Researcher: This site on an anti-sigma factor antagonist from the Terrabacteria group mixes acidic side chains, small polar groups and exposed hydrophobic surface. A nanobody has to cover the greasy parts while compensating polar groups for the water they lose.

The target sequence is: MEVIQSIVQNVNVVRLAGDLDGNTAPGVQAQIMTLTSPNVKMILDMSGVSFMSSAGLRMLLVMYRTIMSQSGKVVLVGLSEDIRDTMLMTGFLDFFTYLETLDDGLKTFSL

The starting nanobody is: QVQLVESGGGLVQAGGSLRLSCAASGSISDVKAVGWYRQAPGKQRELVATIDNDGGIFYADSVKGRFTISRDNAKNTVYLQMNSLKPEDTAVYYCRHLIRQGGPIVRYWGQGTQVTVSS

Backbone model:
């Protein structure tokens, strides 16, 4: 599991690559939490995520709640069809703003 | 190569029960998820229940409380216990596995087993 951070137009772009599961989620969460701050603007690029387990989904919810509690905003991009279906079935997709591409995500933060 | 074979379908009266089985054979390596889908005539295939590699279990709202998914790792078999069946549960039920085969995750499907619930 890789976590690659960059800043684009004052947005924290965090790219994830690999499987997001009980083995990898704690490390990913720890890295993302170092990037949170009041009013943070974040895009999670999930295009490199091949599989997400229940543990991965719980990590996303914890991260989402933390960012929202600090008046931040997080957008998901690049969800695979299988991951999107799982999030839809469980009702978790309703908590997130999700878009197809990084460019679409960046547009949500522009004036 | 992985082969999935469903069994246990049939005709049952409303309120009845059925138990579906899905036996997996072949080169089974890194199983990420196992589960059941169904497709009724004229409808899209829908997810019914899954178990993931962390033991997380998810059910569609329409079957929650009535269906139970389980697995026997020694037999490479996943089960769907279907209780309190309704005519709306009538469909072809498919087993699906997500398995990492050396790099990519591959979806494997069974042939399907018919479940018919009469009123």
């Amino acid at each position: 599991m890789e976590v690659i951070q960059s800043i684009v137009q004052n947005v924290n772009v965090v790219r994830l690559a690999g499987d997001l599961d009980g083995n990898t989620a704690p490390g990913v969460q720890a890295q993302i939490m170092t990037l949170t701050s009041p009013n943070v603007k974040m895009i999670l690029d999930m295009s490199g995520v091949s599989f997400m387990s229940s543990a991965g989904l719980r990590m996303l919810l914890v991260m989402y709640r933390t960012i929202m509690s600090q008046s931040g905003k997080v957008v998901l991009v690049g969800l695979s069809e299988d991951i999107r279906d799982t999030m839809l079935m469980t009702g978790f997709l309703d908590f997130f703003t999700y878009l197809e591409t990084l460019d679409d995500g960046l547009k949500t933060f522009s004036l | 190569q992985v082969q999935l074979v469903e069994s246990g379908g049939g005709l049952v009266q409303a309120g009845g029960s059925l138990r579906l089985s899905c036996a997996a054979s072949g080169s089974i390596s890194d199983v990420k998820a196992v589960g059941w889908y169904r497709q009724a005539p004229g409808k899209q295939r829908e997810l019914v229940a899954t178990i993931d590699n962390d033991g997380g279990i998810f059910y569609a709202d329409s079957v929650k409380g009535r269906f139970t998914i389980s697995r026997d790792n020694a037999k490479n078999t996943v089960y769907l216990q279907m209780n309190s069946l309704k005519p709306e549960d009538t469909a072809v039920y498919y087993c699906r596995h997500l398995i990492r085969q050396g790099g990519p995750i591959v979806r494997y499907w069974g042939q399907g087993t018919q479940v018919t619930v009469s009123s």

Modeller: Every structure and outcome here is a computational prediction, not an assay result. Numbering is sequential along each chain, not an antibody scheme. Each candidate is made from, and compared with, the best design so far, which we call the template.

Researcher: Say whether Gly56Tyr, Phe58Leu and Ile105Ser hurt or help predicted binding.

Modeller: They hurt greatly. In the template, Phe58 lies against target Ser54, Met89 and Thr90, Ile105 covers target Ser50 and Phe51, and Gly56 grazes target Ser54. The candidate has no reliable placement, so contacts cannot single out a cause.

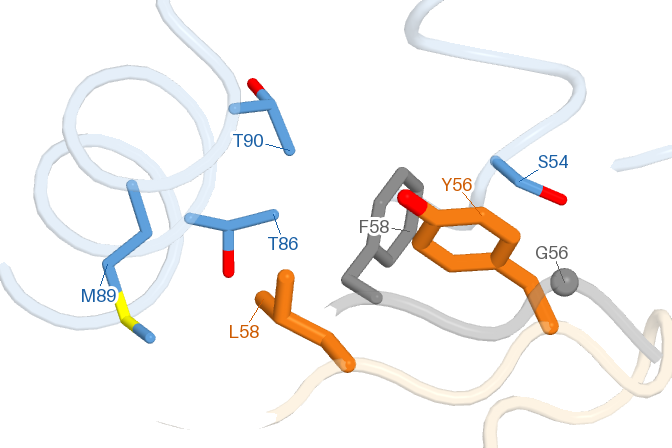
Phe58Leu and Gly56Tyr near target Ser54, Thr86, Met89 and Thr90, with old side chains gray, new ones orange and target residues blue. Throughout, dashed lines are the polar contacts of just the one model drawn; the text counts only contacts that most of the models share.

Researcher: Would Asn53Lys, Asp54Gly and Arg107Leu strengthen the modelled grip?

Modeller: No, they weaken it sharply. They replace Asn53 against target Phe51, Asp54 with its hydrogen bonds to target Gly22 and Ser53, and Arg107 with its salt bridge to target Asp82. Losing those polar partners may matter, but the new arrangement is uncertain.

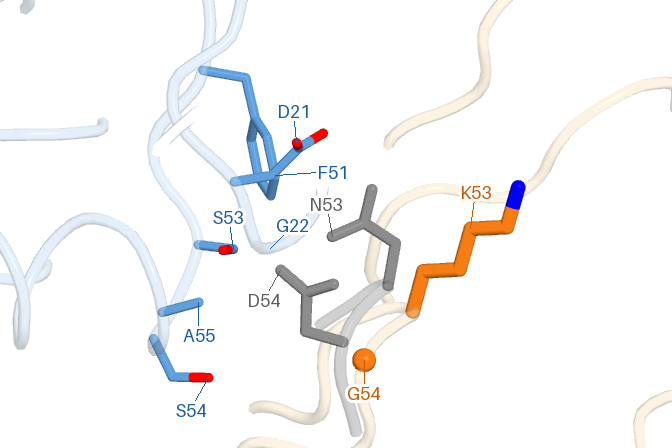
Asp54Gly and Asn53Lys, overlaid on the template's pose, near target Gly22, Phe51 and Ser53.

Researcher: Is the nanobody predicted to bind better with Asp54Glu, Tyr59Phe and Arg107Asn?

Modeller: No, worse. Glu54 keeps the hydrogen bonds but brings its charge close to target Asp21, probably causing repulsion. Asn107 turns the salt bridge with target Asp82 into a hydrogen bond, and Phe59 loses a faint touch on target Met89.

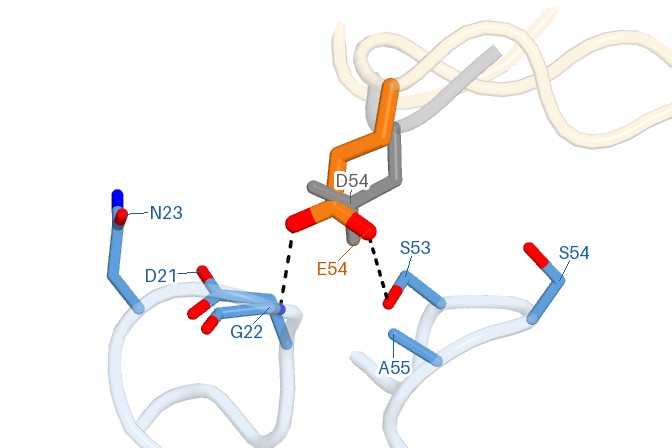
Asp54Glu near target Asp21, Gly22 and Ser53.

Researcher: Do Leu98Lys and Arg107Tyr hurt or help?

Modeller: Neither, as predicted binding stays about level. Position 98 trades packing on target Phe51 for a salt bridge to target Asp82, while position 107 gives up its own bridge to that aspartate. One positive charge may be standing in for another. The template stays.

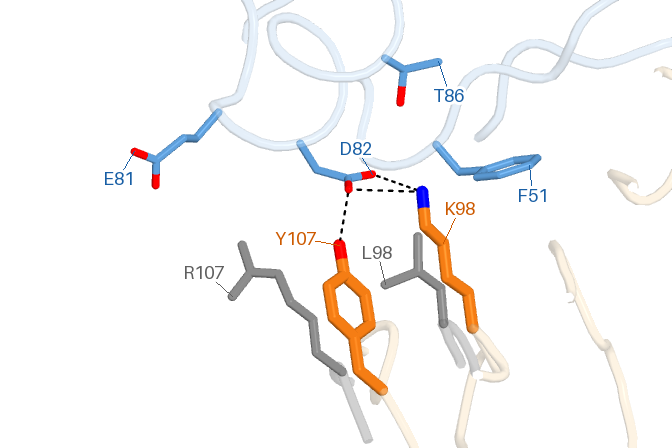
Leu98Lys and Arg107Tyr near target Phe51, Glu81 and Asp82.

Researcher: Would Lys32Val, Phe58His and Arg100Asn tighten the hold?

Modeller: No, the computed hold is far weaker. Positions 32 and 100 lose their salt bridges to target Asp19, and the more polar His58 keeps target Thr90 but leaves Ser54 and Met89. Charge pairing and packing suffer together, so either could be responsible.

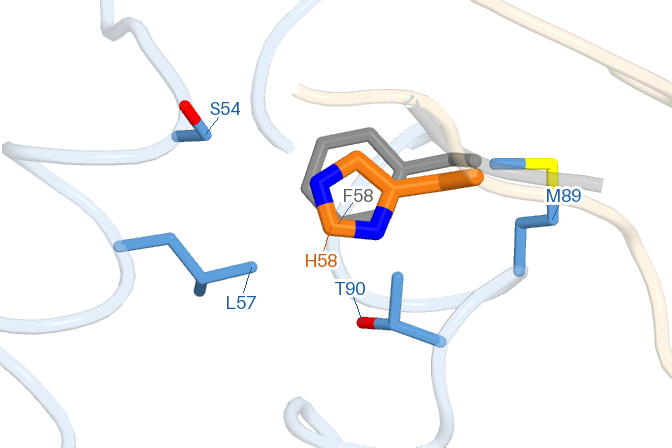
Phe58His near target Ser54, Met89 and Thr90.

Researcher: Does the nanobody bind better with Lys32Arg alone?

Modeller: Yes, it is predicted to. In CDR1, the first binding loop, lysine pairs with target Asp19 and rests on Phe51. Arginine does the same and also reaches target Asp21, plausibly because its broad guanidinium group can span neighboring carboxylates. This becomes the template.

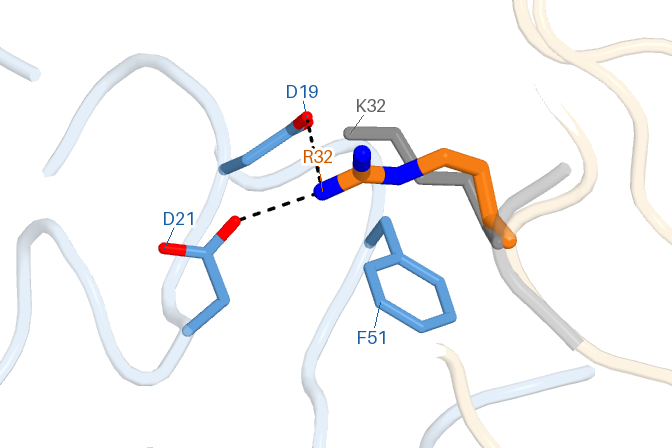
Lys32Arg near target Asp19, Asp21 and Phe51.

Researcher: Say whether Tyr59Arg, Leu98Val and Arg107Pro hurt or help.

Modeller: They hurt predicted binding. In CDR3, the shorter Val98 no longer reaches target Phe51 and Asp82, and proline cannot replace Arg107's salt bridges to target Glu81 and Asp82. Arg59 finds no lasting partner to compensate.

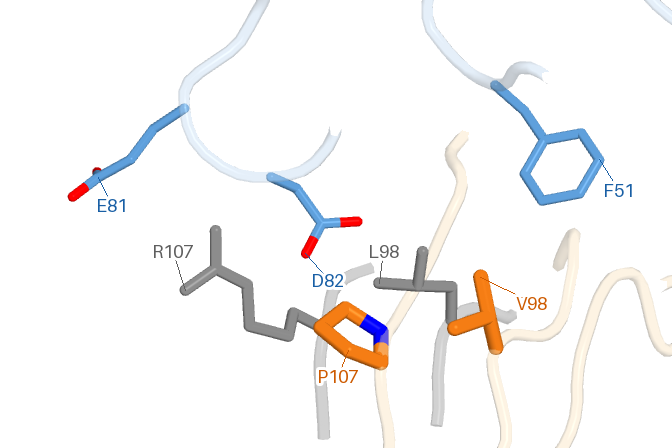
Arg107Pro and Leu98Val near target Phe51, Glu81 and Asp82.

Researcher: Would Tyr59Val by itself strengthen the grip?

Modeller: No, it weakens the modelled grip. Tyr59 only brushes target Met89, so losing that contact explains little. Framework residues Tyr37 and Leu47 also lose touch with target Asp85, suggesting that Tyr59 helps position this face of the nanobody.

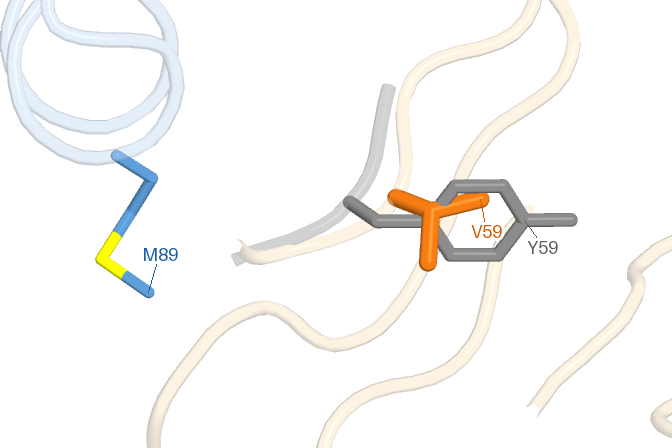
Tyr59Val near target Met89.

Researcher: Is binding expected to improve with Arg32Pro and Asn53Arg?

Modeller: No, to worsen. Arg53 takes over the salt bridges to target Asp19 and Asp21, and both positions still touch target Phe51. The contacts do not explain the decline, though proline might strain CDR1.

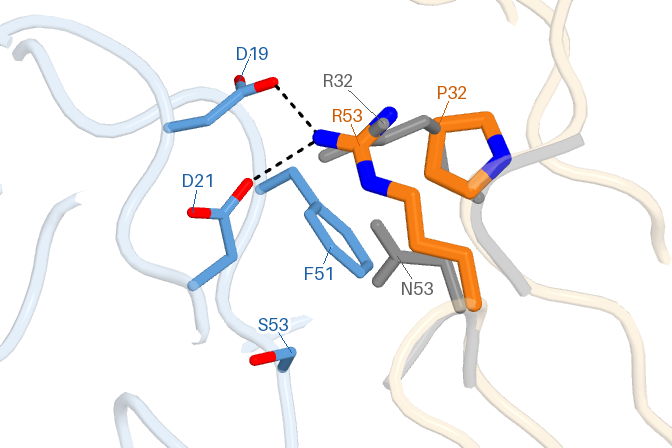
Asn53Arg and Arg32Pro near target Asp19, Asp21 and Phe51.

Researcher: Do Arg32Lys, Gly56Met and Arg107Asp hurt or help?

Modeller: They hurt predicted binding badly. Here Lys32 keeps the bridges to target Asp19 and Asp21, and Met56 settles against target Ser54. Asp107, however, puts a negative charge beside target Asp82. Turning attraction into repulsion is a likely contributor, though it is not isolated.

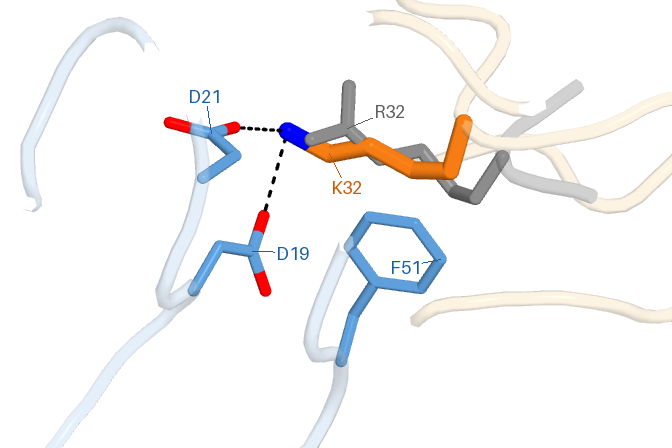
Arg32Lys near target Asp19, Asp21 and Phe51.

Researcher: Would Asp54Val give a firmer grip?

Modeller: No, the computed grip loosens. Asp54 in CDR2 hydrogen-bonds to the target's Gly22 backbone and to its Ser53. Valine's side chain cannot do that and makes no steady contact, so this spot appears to need a hydrogen-bond acceptor.

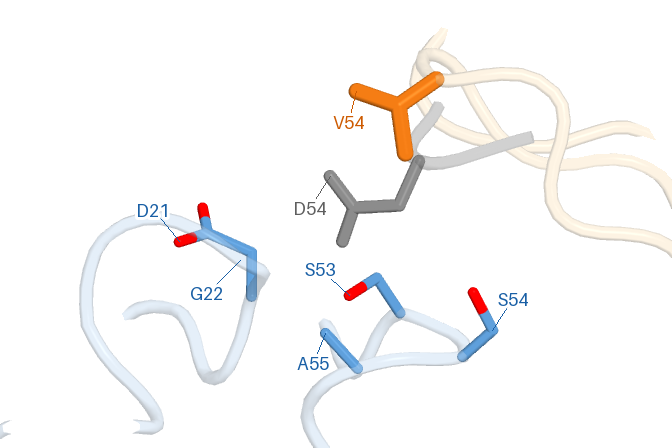
Asp54Val near target Gly22, Ser53 and Ser54.

Researcher: Does the nanobody bind better with Asp52Asn, Asp54Ser and Leu98Phe?

Modeller: No, the prediction is far worse. The template's aspartates hydrogen-bond to target Gly22, Ser53 and Ser54, and Leu98 fits against target Phe51 and Asp82. Neutral replacements or a bulkier ring could disturb this, but there is no dependable bound structure to say which.

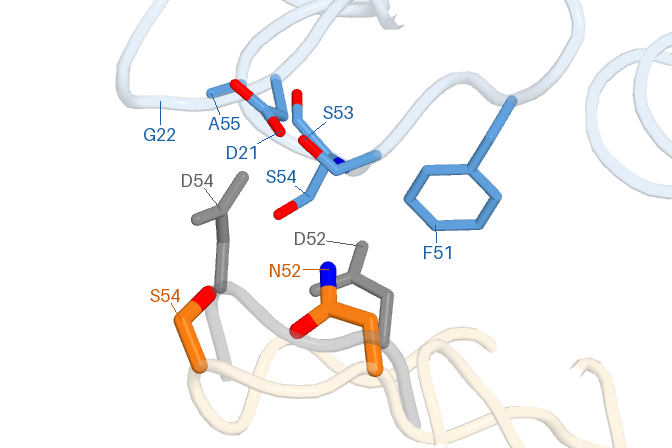
Asp52Asn and Asp54Ser, overlaid on the template's pose, near target Gly22, Ser53 and Ser54.

Researcher: Say whether Arg32Asn, Arg100Ala and Ile105Val hurt or help.

Modeller: They hurt modelled binding. The salt bridges to target Asp19 and Asp21 vanish, and position 105 shifts from target Phe51 to Ser50. Asn32 and the CDR3 backbone hydrogen-bond to target Asp19 instead, apparently without making up for the losses.

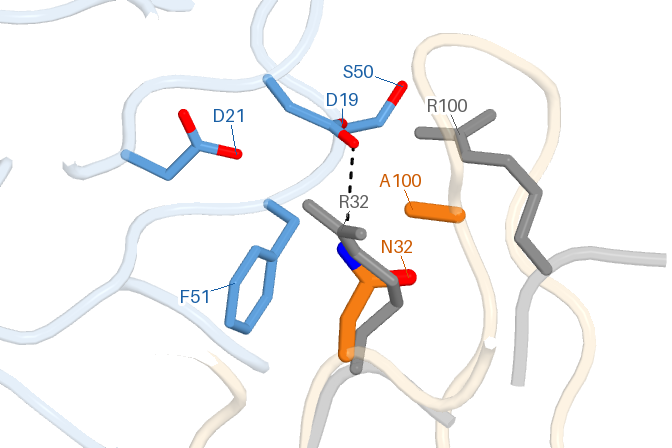
Arg32Asn and Arg100Ala near target Asp19, Asp21, Ser50 and Phe51.

Researcher: Would Asp52Leu, Phe58Tyr and Arg107Gly strengthen the grip?

Modeller: Yes, they strengthen predicted binding. Leu52 gives up the hydrogen bonds to target Ser54, but the binder's Tyr58 and Asp54 now bond to that serine, which may compensate. Gly107 loses the bridges to target Glu81 and Asp82, so the contacts do not readily explain a net gain. All three substitutions enter the template.

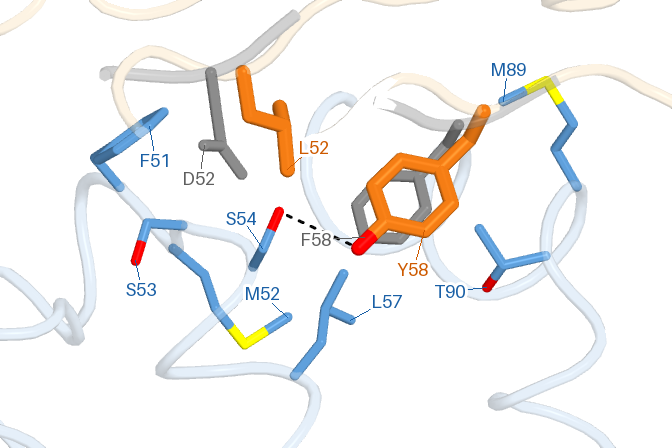
Phe58Tyr and Asp52Leu near target Ser53, Ser54, Leu57 and Thr90.

Researcher: Does it bind better with the reversal Leu52Asp?

Modeller: No, it is predicted to bind worse. Asp52 regains its hydrogen bonds to target Ser54, while the binder's Asp54 leaves that serine and returns to target Gly22. Perhaps Asp52 and Tyr58 suit each other poorly around the same serine, but the contacts do not settle it.

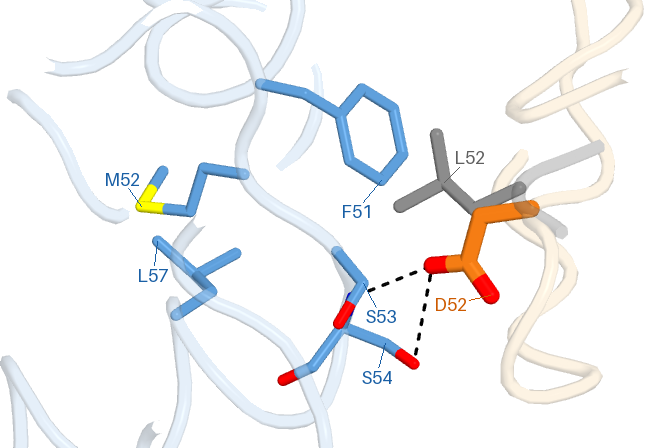
Leu52Asp near target Ser53, Ser54 and Leu57.

Researcher: Do Ala33Lys, Asn53Arg and Leu98Phe hurt or help?

Modeller: They hurt computed binding severely. In the template, Ala33 skims target Phe51, Asn53 rests on it, and Leu98 meets target Asp82. Every replacement is larger, so crowding is plausible, although the candidate cannot be placed with confidence.

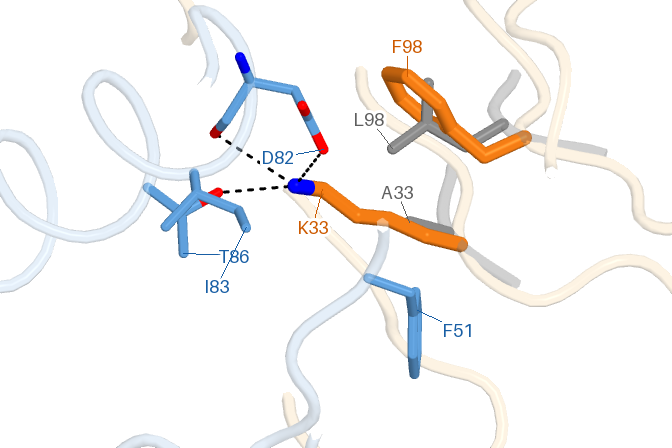
Ala33Lys and Leu98Phe near target Phe51, Asp82 and Thr86.

Researcher: Would Leu52Asp together with Tyr58Leu strengthen the hold?

Modeller: Yes, the predicted hold is stronger, and this becomes the template. Asp52 again hydrogen-bonds to target Ser54, and Arg32 regains target Asp21. Leu58 sits against target Ser54 and Thr90 without tyrosine's hydrogen bond. Since Leu52Asp alone fares worse, the change at 58 makes the difference, perhaps by leaving the serine to Asp52.

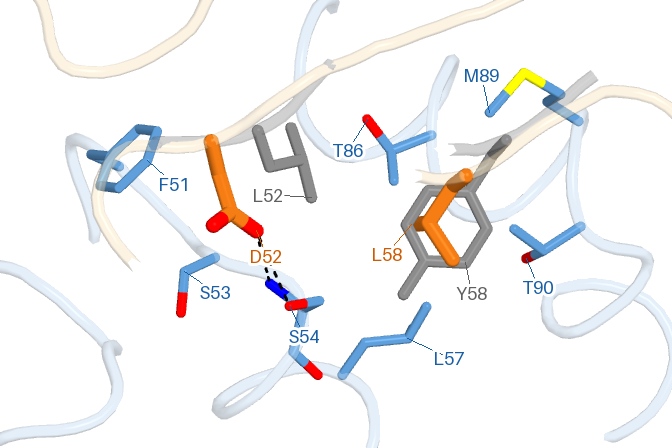
Tyr58Leu and Leu52Asp near target Ser53, Ser54 and Thr90.

Researcher: Is the nanobody expected to bind better with Ala33Leu and Leu58Phe?

Modeller: No, far worse. Leu33 still touches target Phe51, and Phe58 adds target Leu57 and Met89, but the binder's Tyr37 and Leu47 lose packing on target Asp85 and Thr86. Earlier templates accommodate Phe58, so bulk at 33 is a reasonable suspect, though unproven.

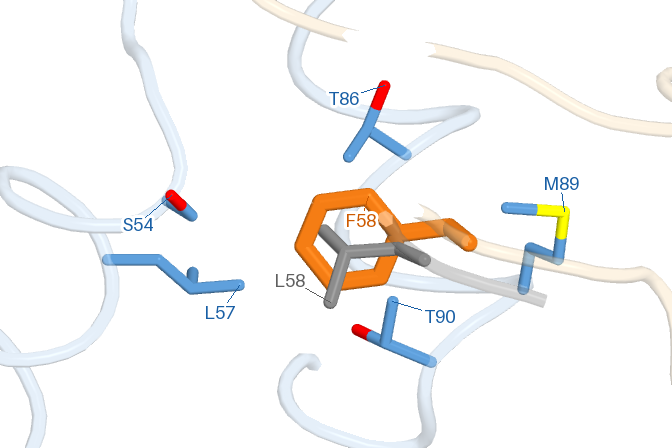
Leu58Phe near target Ser54, Leu57, Met89 and Thr90.

Researcher: Which design comes out best overall?

Modeller: The one carrying Lys32Arg, Phe58Leu and Arg107Gly relative to the start. It is predicted to bind far better than the starting nanobody, with a confidently modelled interface. Phe58Leu also appears in the poorly faring first candidate, so a group's outcome need not apply to each member.

Its sequence is: QVQLVESGGGLVQAGGSLRLSCAASGSISDVRAVGWYRQAPGKQRELVATIDNDGGILYADSVKGRFTISRDNAKNTVYLQMNSLKPEDTAVYYCRHLIRQGGPIVGYWGQGTQVTVSS

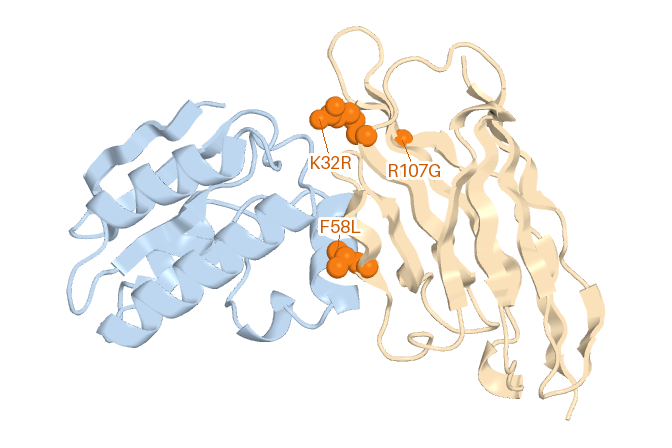
The whole final complex, with the target pale blue, the binder pale orange and side chains that differ from the start as orange spheres.

Researcher: So what does this target want from a binder?

Modeller: The predictions favor positive charge facing target Asp19 and Asp21, with Arg32 spanning both and Arg100 joining at Asp19. Around target Phe51 they favor a small Ala33, alongside Asn53, Leu98 and Ile105. Short acidic side chains at 52 and 54 hydrogen-bond to target Gly22, Ser53 and Ser54. Positions 52 and 58 are best chosen together: Tyr58 does better with Leu52, but Asp52 with Leu58 does better still.

At the target's helix, Tyr37 and Leu47 meet target Asp85, Leu47 and Ala60 cover target Met89, and Arg96 pairs with target Asp82, which may explain why Arg107 is dispensable. The predictions also favor keeping Tyr59 despite its minimal contact, and disfavor valine at 54. Less certainly, because the evidence comes from grouped substitutions, they disfavor stripping the charges that face target Asp19, placing acids close to target Asp21 or Asp82, and adding bulk around target Phe51.